# Side-chain swaps in a minibinder against a hemerythrin-like protein

## The starting design

The starting design was a helical minibinder of 74 residues, directed at a hemerythrin-like domain-containing protein from Planctomycetia. All structures and binding outcomes described here came from computation, not experiment.

Target, possibly one domain of the full protein: MSPDPSELTFHKIQEQHRRLADLLKRIETLLERRSGPPQEVVQLLGQLGDQLVKHFETEETGGYFTEALLHAPQLVARANALMLQHPKMTQRSRELGGAADPETSPEAWWEQTRERFAAFRAELHEHERAEDGLIQEVYMRDIGSHD

Starting binder: SRELFNELSEIFENNPDLLRFFEDQIKKFRESKDFDEFLKNFEESWKKEFGGKFPKEKYDVFKRFFEFVRKRRQ

In silico complex, binder last:
């Protein structure tokens, strides 16, 4: 039995979600401690950006949204709006660990970075919830209920 | 495929007739067992329904969608 390409994409996305969740937790832990060299958290924030690029590419090229459109073409505007968020979120994730201006104290840098990370994490959560809601609406609809 | 979705979204927002046509063609696509025959019928349906009313670029967006999905299915 050959795996369905859509099933392979779905499994890959679930694995990426798990890796993102682990990375987010590690970053949160370091930001709550506010100790040690900031280079570690900056490195993890960079990894988050890289993982998000890969994750969004998987969603966009793996047929995740295209298959949904086959079932519910009228939802294309919602799918498009979600996909348009991807480059914005990638850019924002890359700015999370940006070098503080030279006038920013270490304590201020930690607090500002923690605040930006928390805001970004909330935005990412809302984005993923909206994607799940769209996919659930598409696939929970009975195909042929109106034929 | 982000660009493809943006193009489709703009088409449907401005042209309800094209959304209805696309929905009909998706049904035929899902029922088809021969992609080349589907494309031939799709082109004929486009010409019959619209007769040149819309620029070729909109037809090409729909065609690219079906080609992308076919590539993924097989």
């Amino acid at each position: 039995m050959s795996p369905d390409p859509s099933e392979l994409t779905f499994h890959k996305i679930q694995e990426q979600h798990r890796r993102l969740a682990d990375l987010l937790k590690r970053i949160e832990t370091l930001l709550e401690r506010r100790s040690g060299p900031p280079q570690e958290v900056v490195q993890l924030l960079g990894q988050l950006g890289d993982q998000l690029v890969k994750h969004f590419e998987t969603e966009e090229t793996g047929g995740y949204f295209t298959e949904a459109l086959l079932h519910a073409p009228q939802l294309v505007a919602r799918a498009n709006a979600l996909m348009l968020q991807h480059p914005k979120m990638t850019q924002r994730s890359r700015e999370l660990g940006g070098a503080a201006d030279p006038e920013t104290s270490p304590e201020a840098w930690w607090e500002q970075t923690r605040e930006r990370f928390a805001a970004f994490r909330a935005e990412l959560h809302e984005h993923e919830r909206a994607e799940d809601g769209l996919i659930q609406e598409v696939y929970m609809r009975d195909i042929g209920s109106h034929d | 495929s982000r660009e493809l979705f943006n193009e489709l979204s703009e088409i449907f927002e401005n042209n309800p007739d094209l959304l209805r046509f696309f929905e009909d063609q998706i049904k035929k696509f899902r029922e088809s067992k021969d992609f080349d025959e589907f494309l031939k019928n799709f082109e004929e349906s486009w010409k019959k329904e619209f007769g040149g009313k819309f620029p070729k670029e909109k037809y090409d967006v729909f065609k690219r969608f079906f080609e992308f999905v076919r590539k993924r299915r097989q």

The binder lay across a largely helical stretch of the target. On its first helix, R2 formed a salt bridge with target E60, N6 hydrogen-bonded to target N80, and F5 rested among target F65, T66, L69, V76, A79 and M83. Its second helix covered target L70 and P73, while its fourth ran from target G62 to L70.

Each trial altered the reference, meaning the best design up to that point. All swaps were in the binder.

## Trial 1: S1K and E23Q

S1K with E23Q left predicted binding about level. At the binder's tip, K1 kept serine's hydrogen bond to the backbone of target E60 and added packing there. Q23, on helix 2, stayed against target P73 and hydrogen-bonded to target Q74. The extra contacts brought no evident benefit, and neither swap was kept.

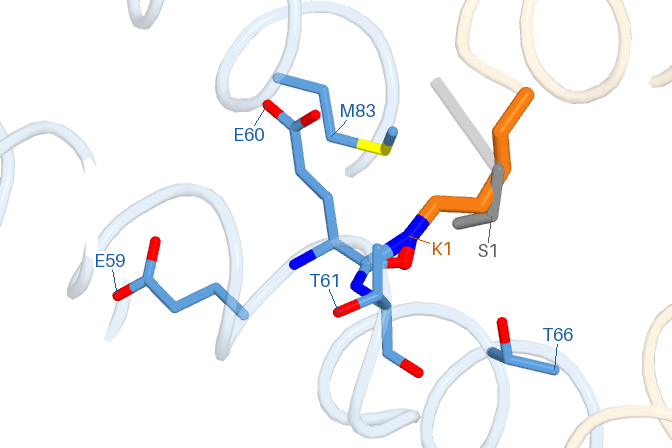
S1K near target E59, E60 and T61, with the old side chain gray, the new one orange and target residues blue. These views use one predicted model apiece and draw its polar contacts as dashes; the discussion ignores those that don't recur across predictions.

## Trial 2: S1N and F5T

Together, S1N and F5T made little difference to computed binding. N1 bonded to target E60 backbone to backbone. The smaller T5 lost target F65, T66, L69 and V76, touching A79, N80 and M83, while binder S9 picked up target V76. The contacts did not explain why so much lost packing was tolerated. The reference stood.

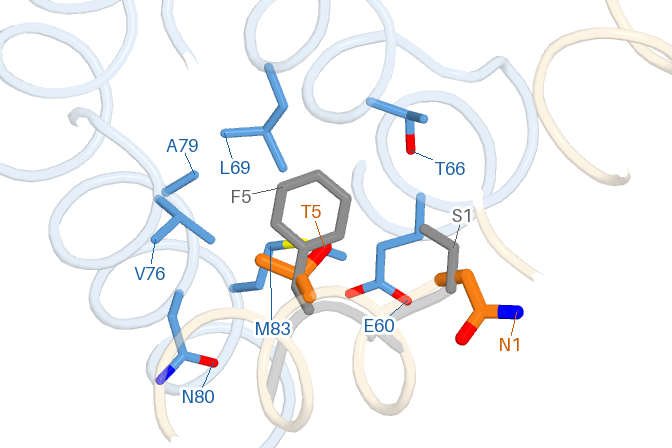
F5T and S1N with target E60, L69, A79, N80 and M83.

## Trial 3: S1A and F68W

Computed binding held steady with S1A and F68W. A1 gave up the hydrogen bond to target E60, and W68, on helix 4, lay against target T66 as phenylalanine had. Neither that bond nor a larger ring seemed decisive, and the pair was dropped.

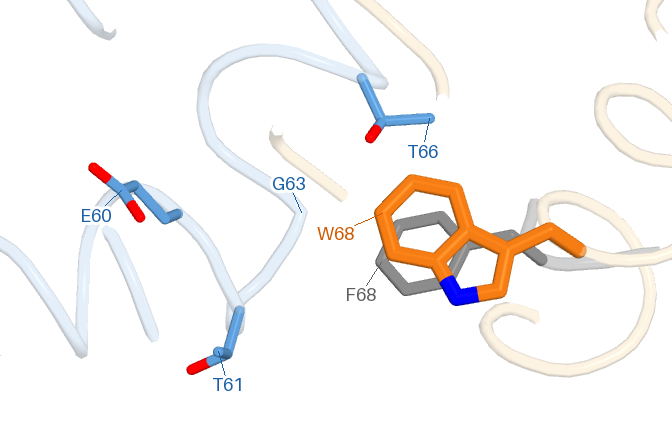
F68W beside target T61, G63 and T66.

## Trial 4: R72V

R72V gave a predicted gain. On helix 4, arginine had hydrogen-bonded to the backbone of target G62 and lain against G62 and G63; valine simply touched G62. A compact side chain may suit these glycines better than a long, charged one that is costly to immobilize and strip of water. This became the reference.

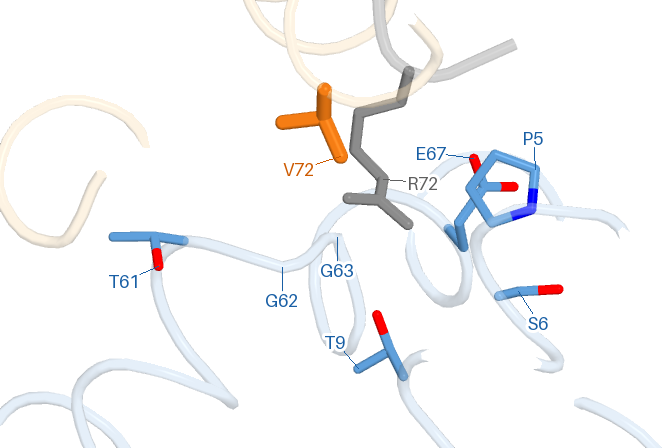
R72V near target T61, G62, G63 and E67.

## Trial 5: R2H, F5H, L8F and F68K

Combining R2H, F5H, L8F and F68K caused a large predicted loss. The variant could not be placed reliably on the target. It replaced the arginine paired with target E60, put polar groups where F5 and F68 had packed, and enlarged L8, which had only grazed target L69 and V76. No single cause could be assigned, and all were discarded.

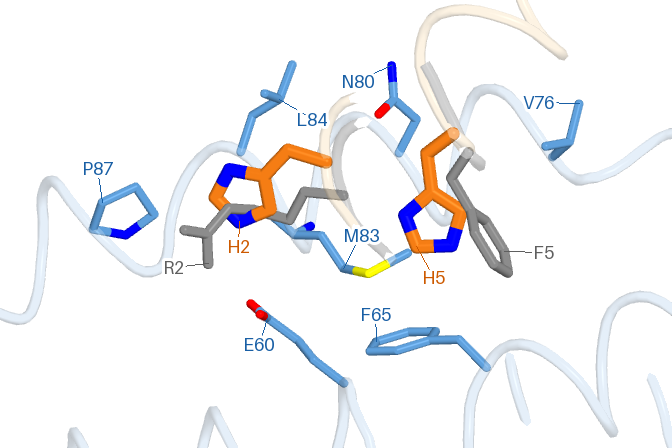
F5H and R2H near target E60, F65 and M83, with the variant laid onto the earlier design's pose.

## Trial 6: F5A

With F5A, computed binding went down. Phenylalanine had reached target F65, T66, L69, A79 and M83, whereas alanine met only N80. A methyl group probably covered too little of this hydrophobic patch, although the somewhat larger threonine had been tolerated alongside S1N. F5 stayed.

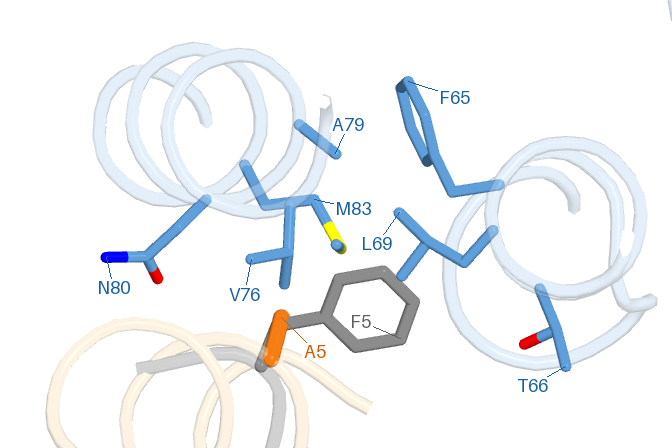
F5A facing target F65, L69, A79, N80 and M83.

## Trial 7: L19F

L19F was predicted to boost binding. Both residues, on helix 2, packed against target P73 and Q74, and binder E23 lost its contact with P73. Aromatic rings often stack well on proline, so a better fit to the same partners was a plausible cause. F19 was carried forward.

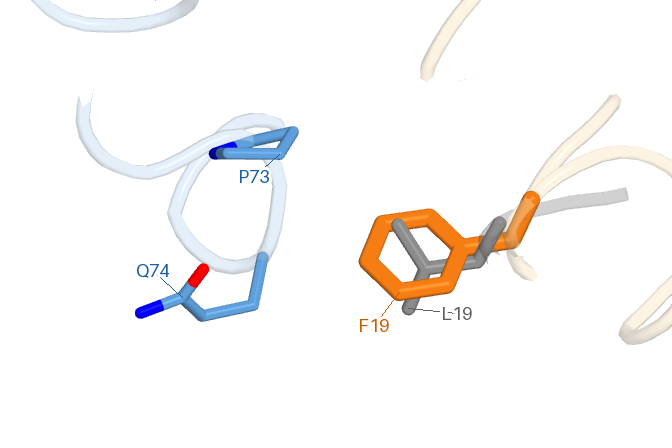
L19F against target P73 and Q74.

## Trial 8: E10D and F50Y

E10D and F50Y produced no clear change in predicted binding. Neither position, on helices 1 and 3 respectively, touched the target consistently before or after these conservative swaps. The reference was retained.

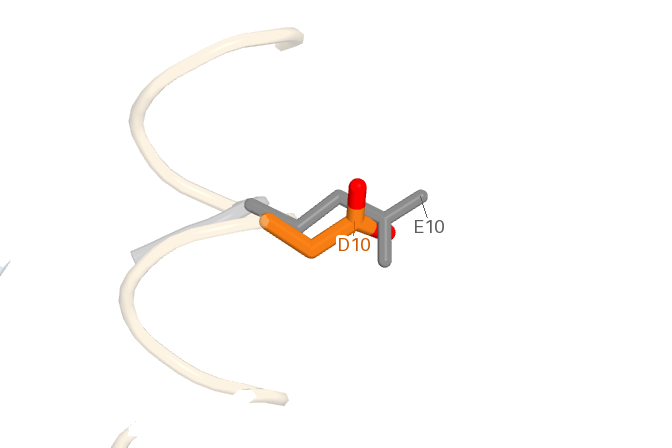
E10D, with no target residue close enough to be drawn.

## Trial 9: V72A

After V72A, computed binding was much the same. Valine had packed on target G62 and G63; alanine only brushed them, and binder V69 lost target L70. This suggested that the earlier gain owed more to removing arginine than to valine's own packing. V72 remained.

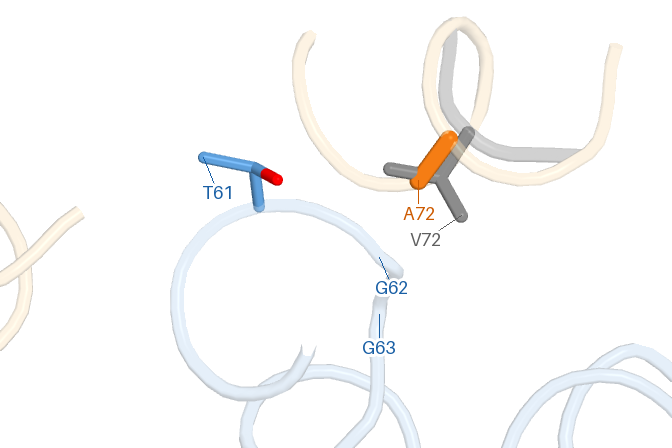
V72A beside target T61, G62 and G63.

## Trial 10: R2E, I26W, R30N and F65V

R2E, I26W, R30N and F65V were together predicted to diminish binding sharply. The binder shifted on the target. E2 lost the salt bridge to target E60, which it would be expected to repel, and N30 lost arginine's links to target L70 and D142. Binder W26 and V65 both left target L70 for P73, and binder N6 no longer bonded to target N80. Any of the swaps could have driven the shift, and none was kept.

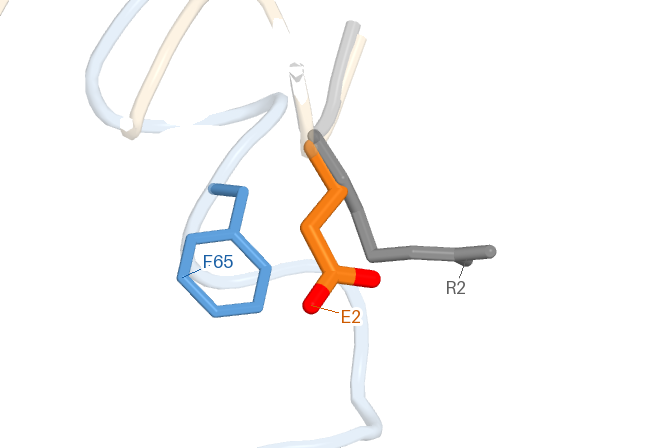
R2E near target F65, with the old binder laid onto the new pose.

## Trial 11: F5L and S9N

Computed binding went up with F5L and S9N. L5 kept target F65, L69, A79 and M83 but released T66. Further along helix 1, N9 held target N80 and exchanged V76 for A77. Leucine may have fitted the hydrophobic patch more comfortably than a rigid ring, though its share could not be separated from asparagine's. Both entered the reference.

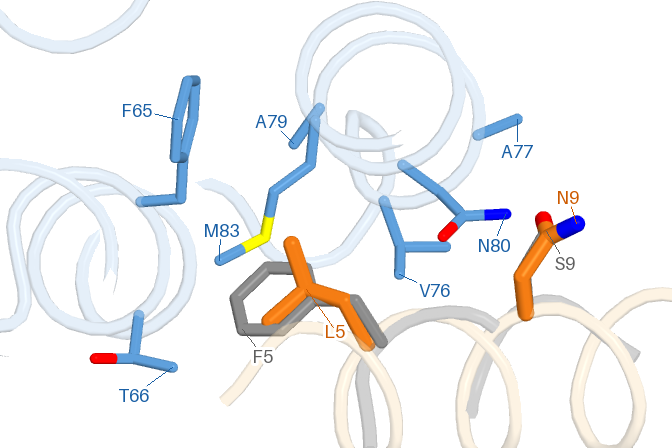
F5L and S9N with target F65, A77, A79, N80 and M83.

## Trial 12: L5M, N6S, D24E and R73S

The set L5M, N6S, D24E and R73S brought a predicted gain. M5 added target T66 and N80 to leucine's contacts, and S6 preserved asparagine's hydrogen bonds to N80. Binder position 24 stayed off the interface, while S73 gave up arginine's salt bridge with target E67. Flexible methionine may have followed the surface more closely, but no swap was isolated. All were carried forward.

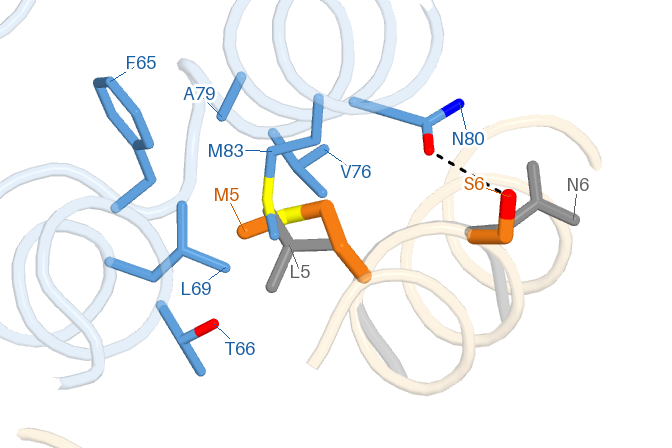
L5M and N6S with target F65, T66, L69, N80 and M83.

## Trial 13: R2K, S6Y, F12R and I26M

A large predicted loss followed R2K, S6Y, F12R and I26M. K2 kept the salt bridge to target E60 but lost P87, and Y6 retained only the backbone hydrogen bond to target N80. R12 set a charge against hydrophobic target V76. M26 added target L69, while binder F22 lost target P73. The displaced aromatic ring or weaker bonding to N80 may have contributed. The reference was unchanged.

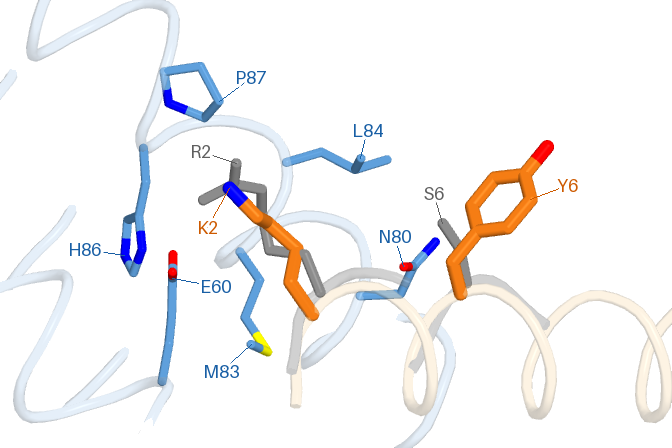
R2K and S6Y near target E60, N80, M83 and P87.

## Trial 14: N9F and F29M

Computed binding fell steeply with N9F and F29M. No dependable binding arrangement emerged. N9 had sat against target N80, where a bulky ring may not fit, and F29, on helix 2, had covered target L70. Either swap could have been responsible, and both were set aside.

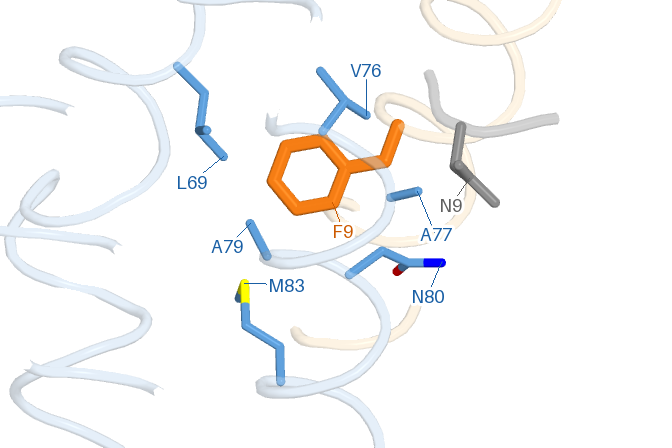
N9F near target V76, A77 and N80.

## Trial 15: M5Q

M5Q alone produced a large predicted loss. The binder's placement became uncertain. Glutamine is about as long as methionine, but probably brought an amide among target F65, L69, A79 and M83, whose side chains offer it no hydrogen bonds. The shorter threonine of trial 2 had not reached F65 or L69, which might explain why its polarity was tolerated. M5 stayed.

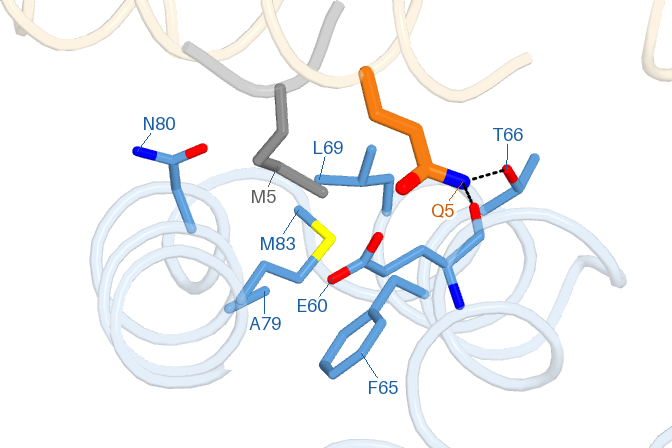
M5Q facing target F65, L69, A79 and M83.

## Trial 16: N9S and F19M

N9S with F19M was predicted to diminish binding greatly. S9 touched target V76 and N80, as in earlier designs. M19 kept target Q74 but lost P73, consistent with the value of a ring there, although the reversal at position 9 may also have mattered. Neither was kept.

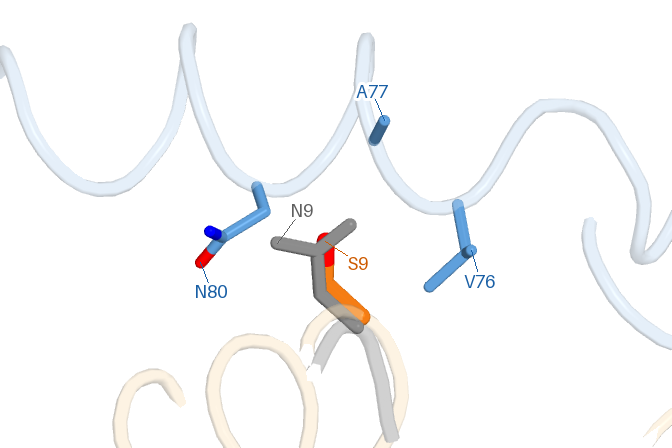
N9S beside target V76, A77 and N80.

## Trial 17: E23R

E23R left computed binding essentially unchanged. Arginine packed on target P73, which glutamate had scarcely reached. Charge seemed to matter little at this position, and E23 was retained.

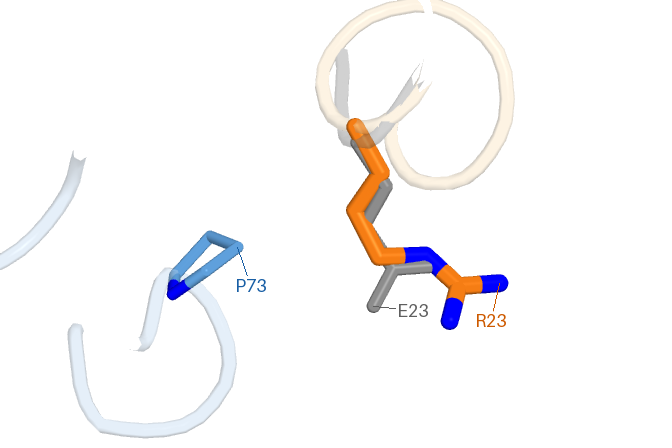
E23R next to target P73.

## Trial 18: R2Y and F29L

With R2Y and F29L, computed binding dropped markedly. The complex could not be modelled with confidence. Tyrosine could not reproduce the salt bridge to target E60, and leucine offered target L70 less surface than phenylalanine. Their effects were inseparable, and the reference stood.

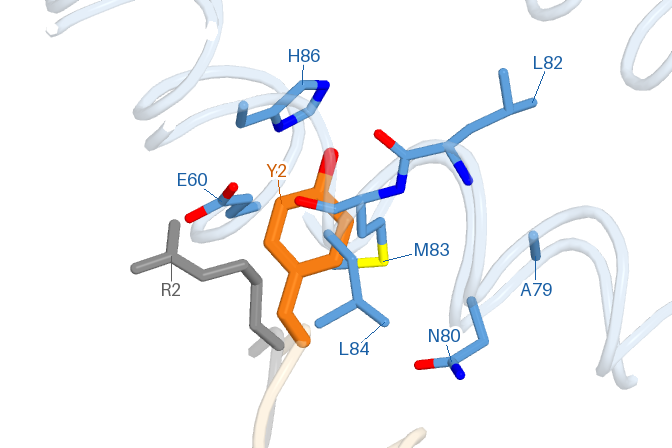
R2Y near target E60, M83 and H86, with the variant laid onto the earlier design's pose.

## Trial 19: L8F, F29L, F68M and V69I

L8F, F29L, F68M and V69I led to a large predicted loss. No reliable placement was found. Previously, F29 and V69 had met target L70, F68 and V69 had met target T66, and L8 had made only glancing contact. Every replacement was hydrophobic, so shape, at the interface or within the binder, was the likelier problem. The swaps were discarded.

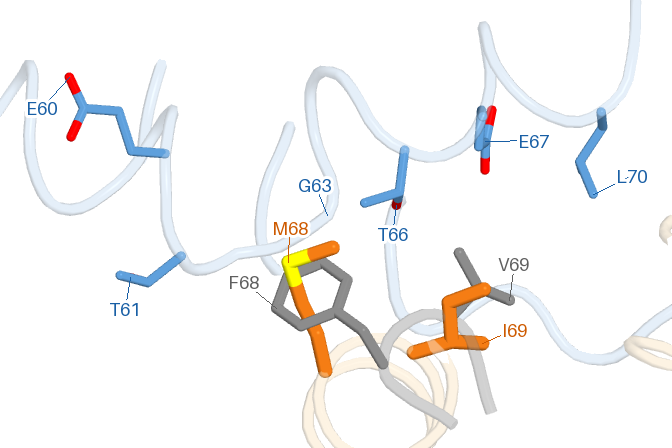
F68M and V69I near target G63, T66 and L70.

## What the target wants from a binder

The best design came from trial 12. It carried F5M, N6S, S9N, L19F, D24E, R72V and R73S, had a confidently modelled interface, and was predicted to bind far better than the start.

Final binder: SRELMSELNEIFENNPDLFRFFEEQIKKFRESKDFDEFLKNFEESWKKEFGGKFPKEKYDVFKRFFEFVRKVSQ

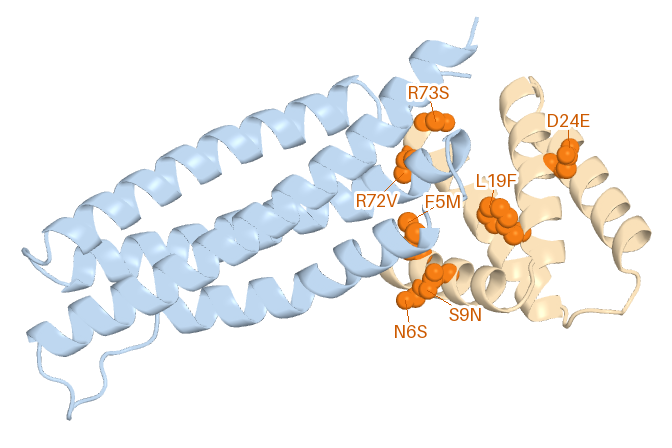
The whole final complex, with the target pale blue, the binder pale orange and side chains that differ from the start as orange spheres.

The predictions favored a flexible hydrophobic side chain at binder position 5, methionine or leucine, against target F65, L69, A79 and M83. Around it, the best design used R2 to pair with target E60, and small polar residues at 6 and 9 to meet target N80. An aromatic ring was favored at binder position 19, against target P73, and a small nonpolar residue at 72, beside target G62.

Binder F12, F22, I26, F29, F65, F68 and V69 completed the hydrophobic cover over target T66, L69, L70, P73 and V76. Every variant that replaced R2 or F29 had a large predicted loss, though always with other swaps present. Binder positions 1 and 23 were permissive.

The predictions argued most directly against alanine or glutamine at binder position 5 and arginine at 72. They also gave little reason to pursue peripheral polar contacts, since computed binding rose in designs that gave up a hydrogen bond or salt bridge at the edge of the interface.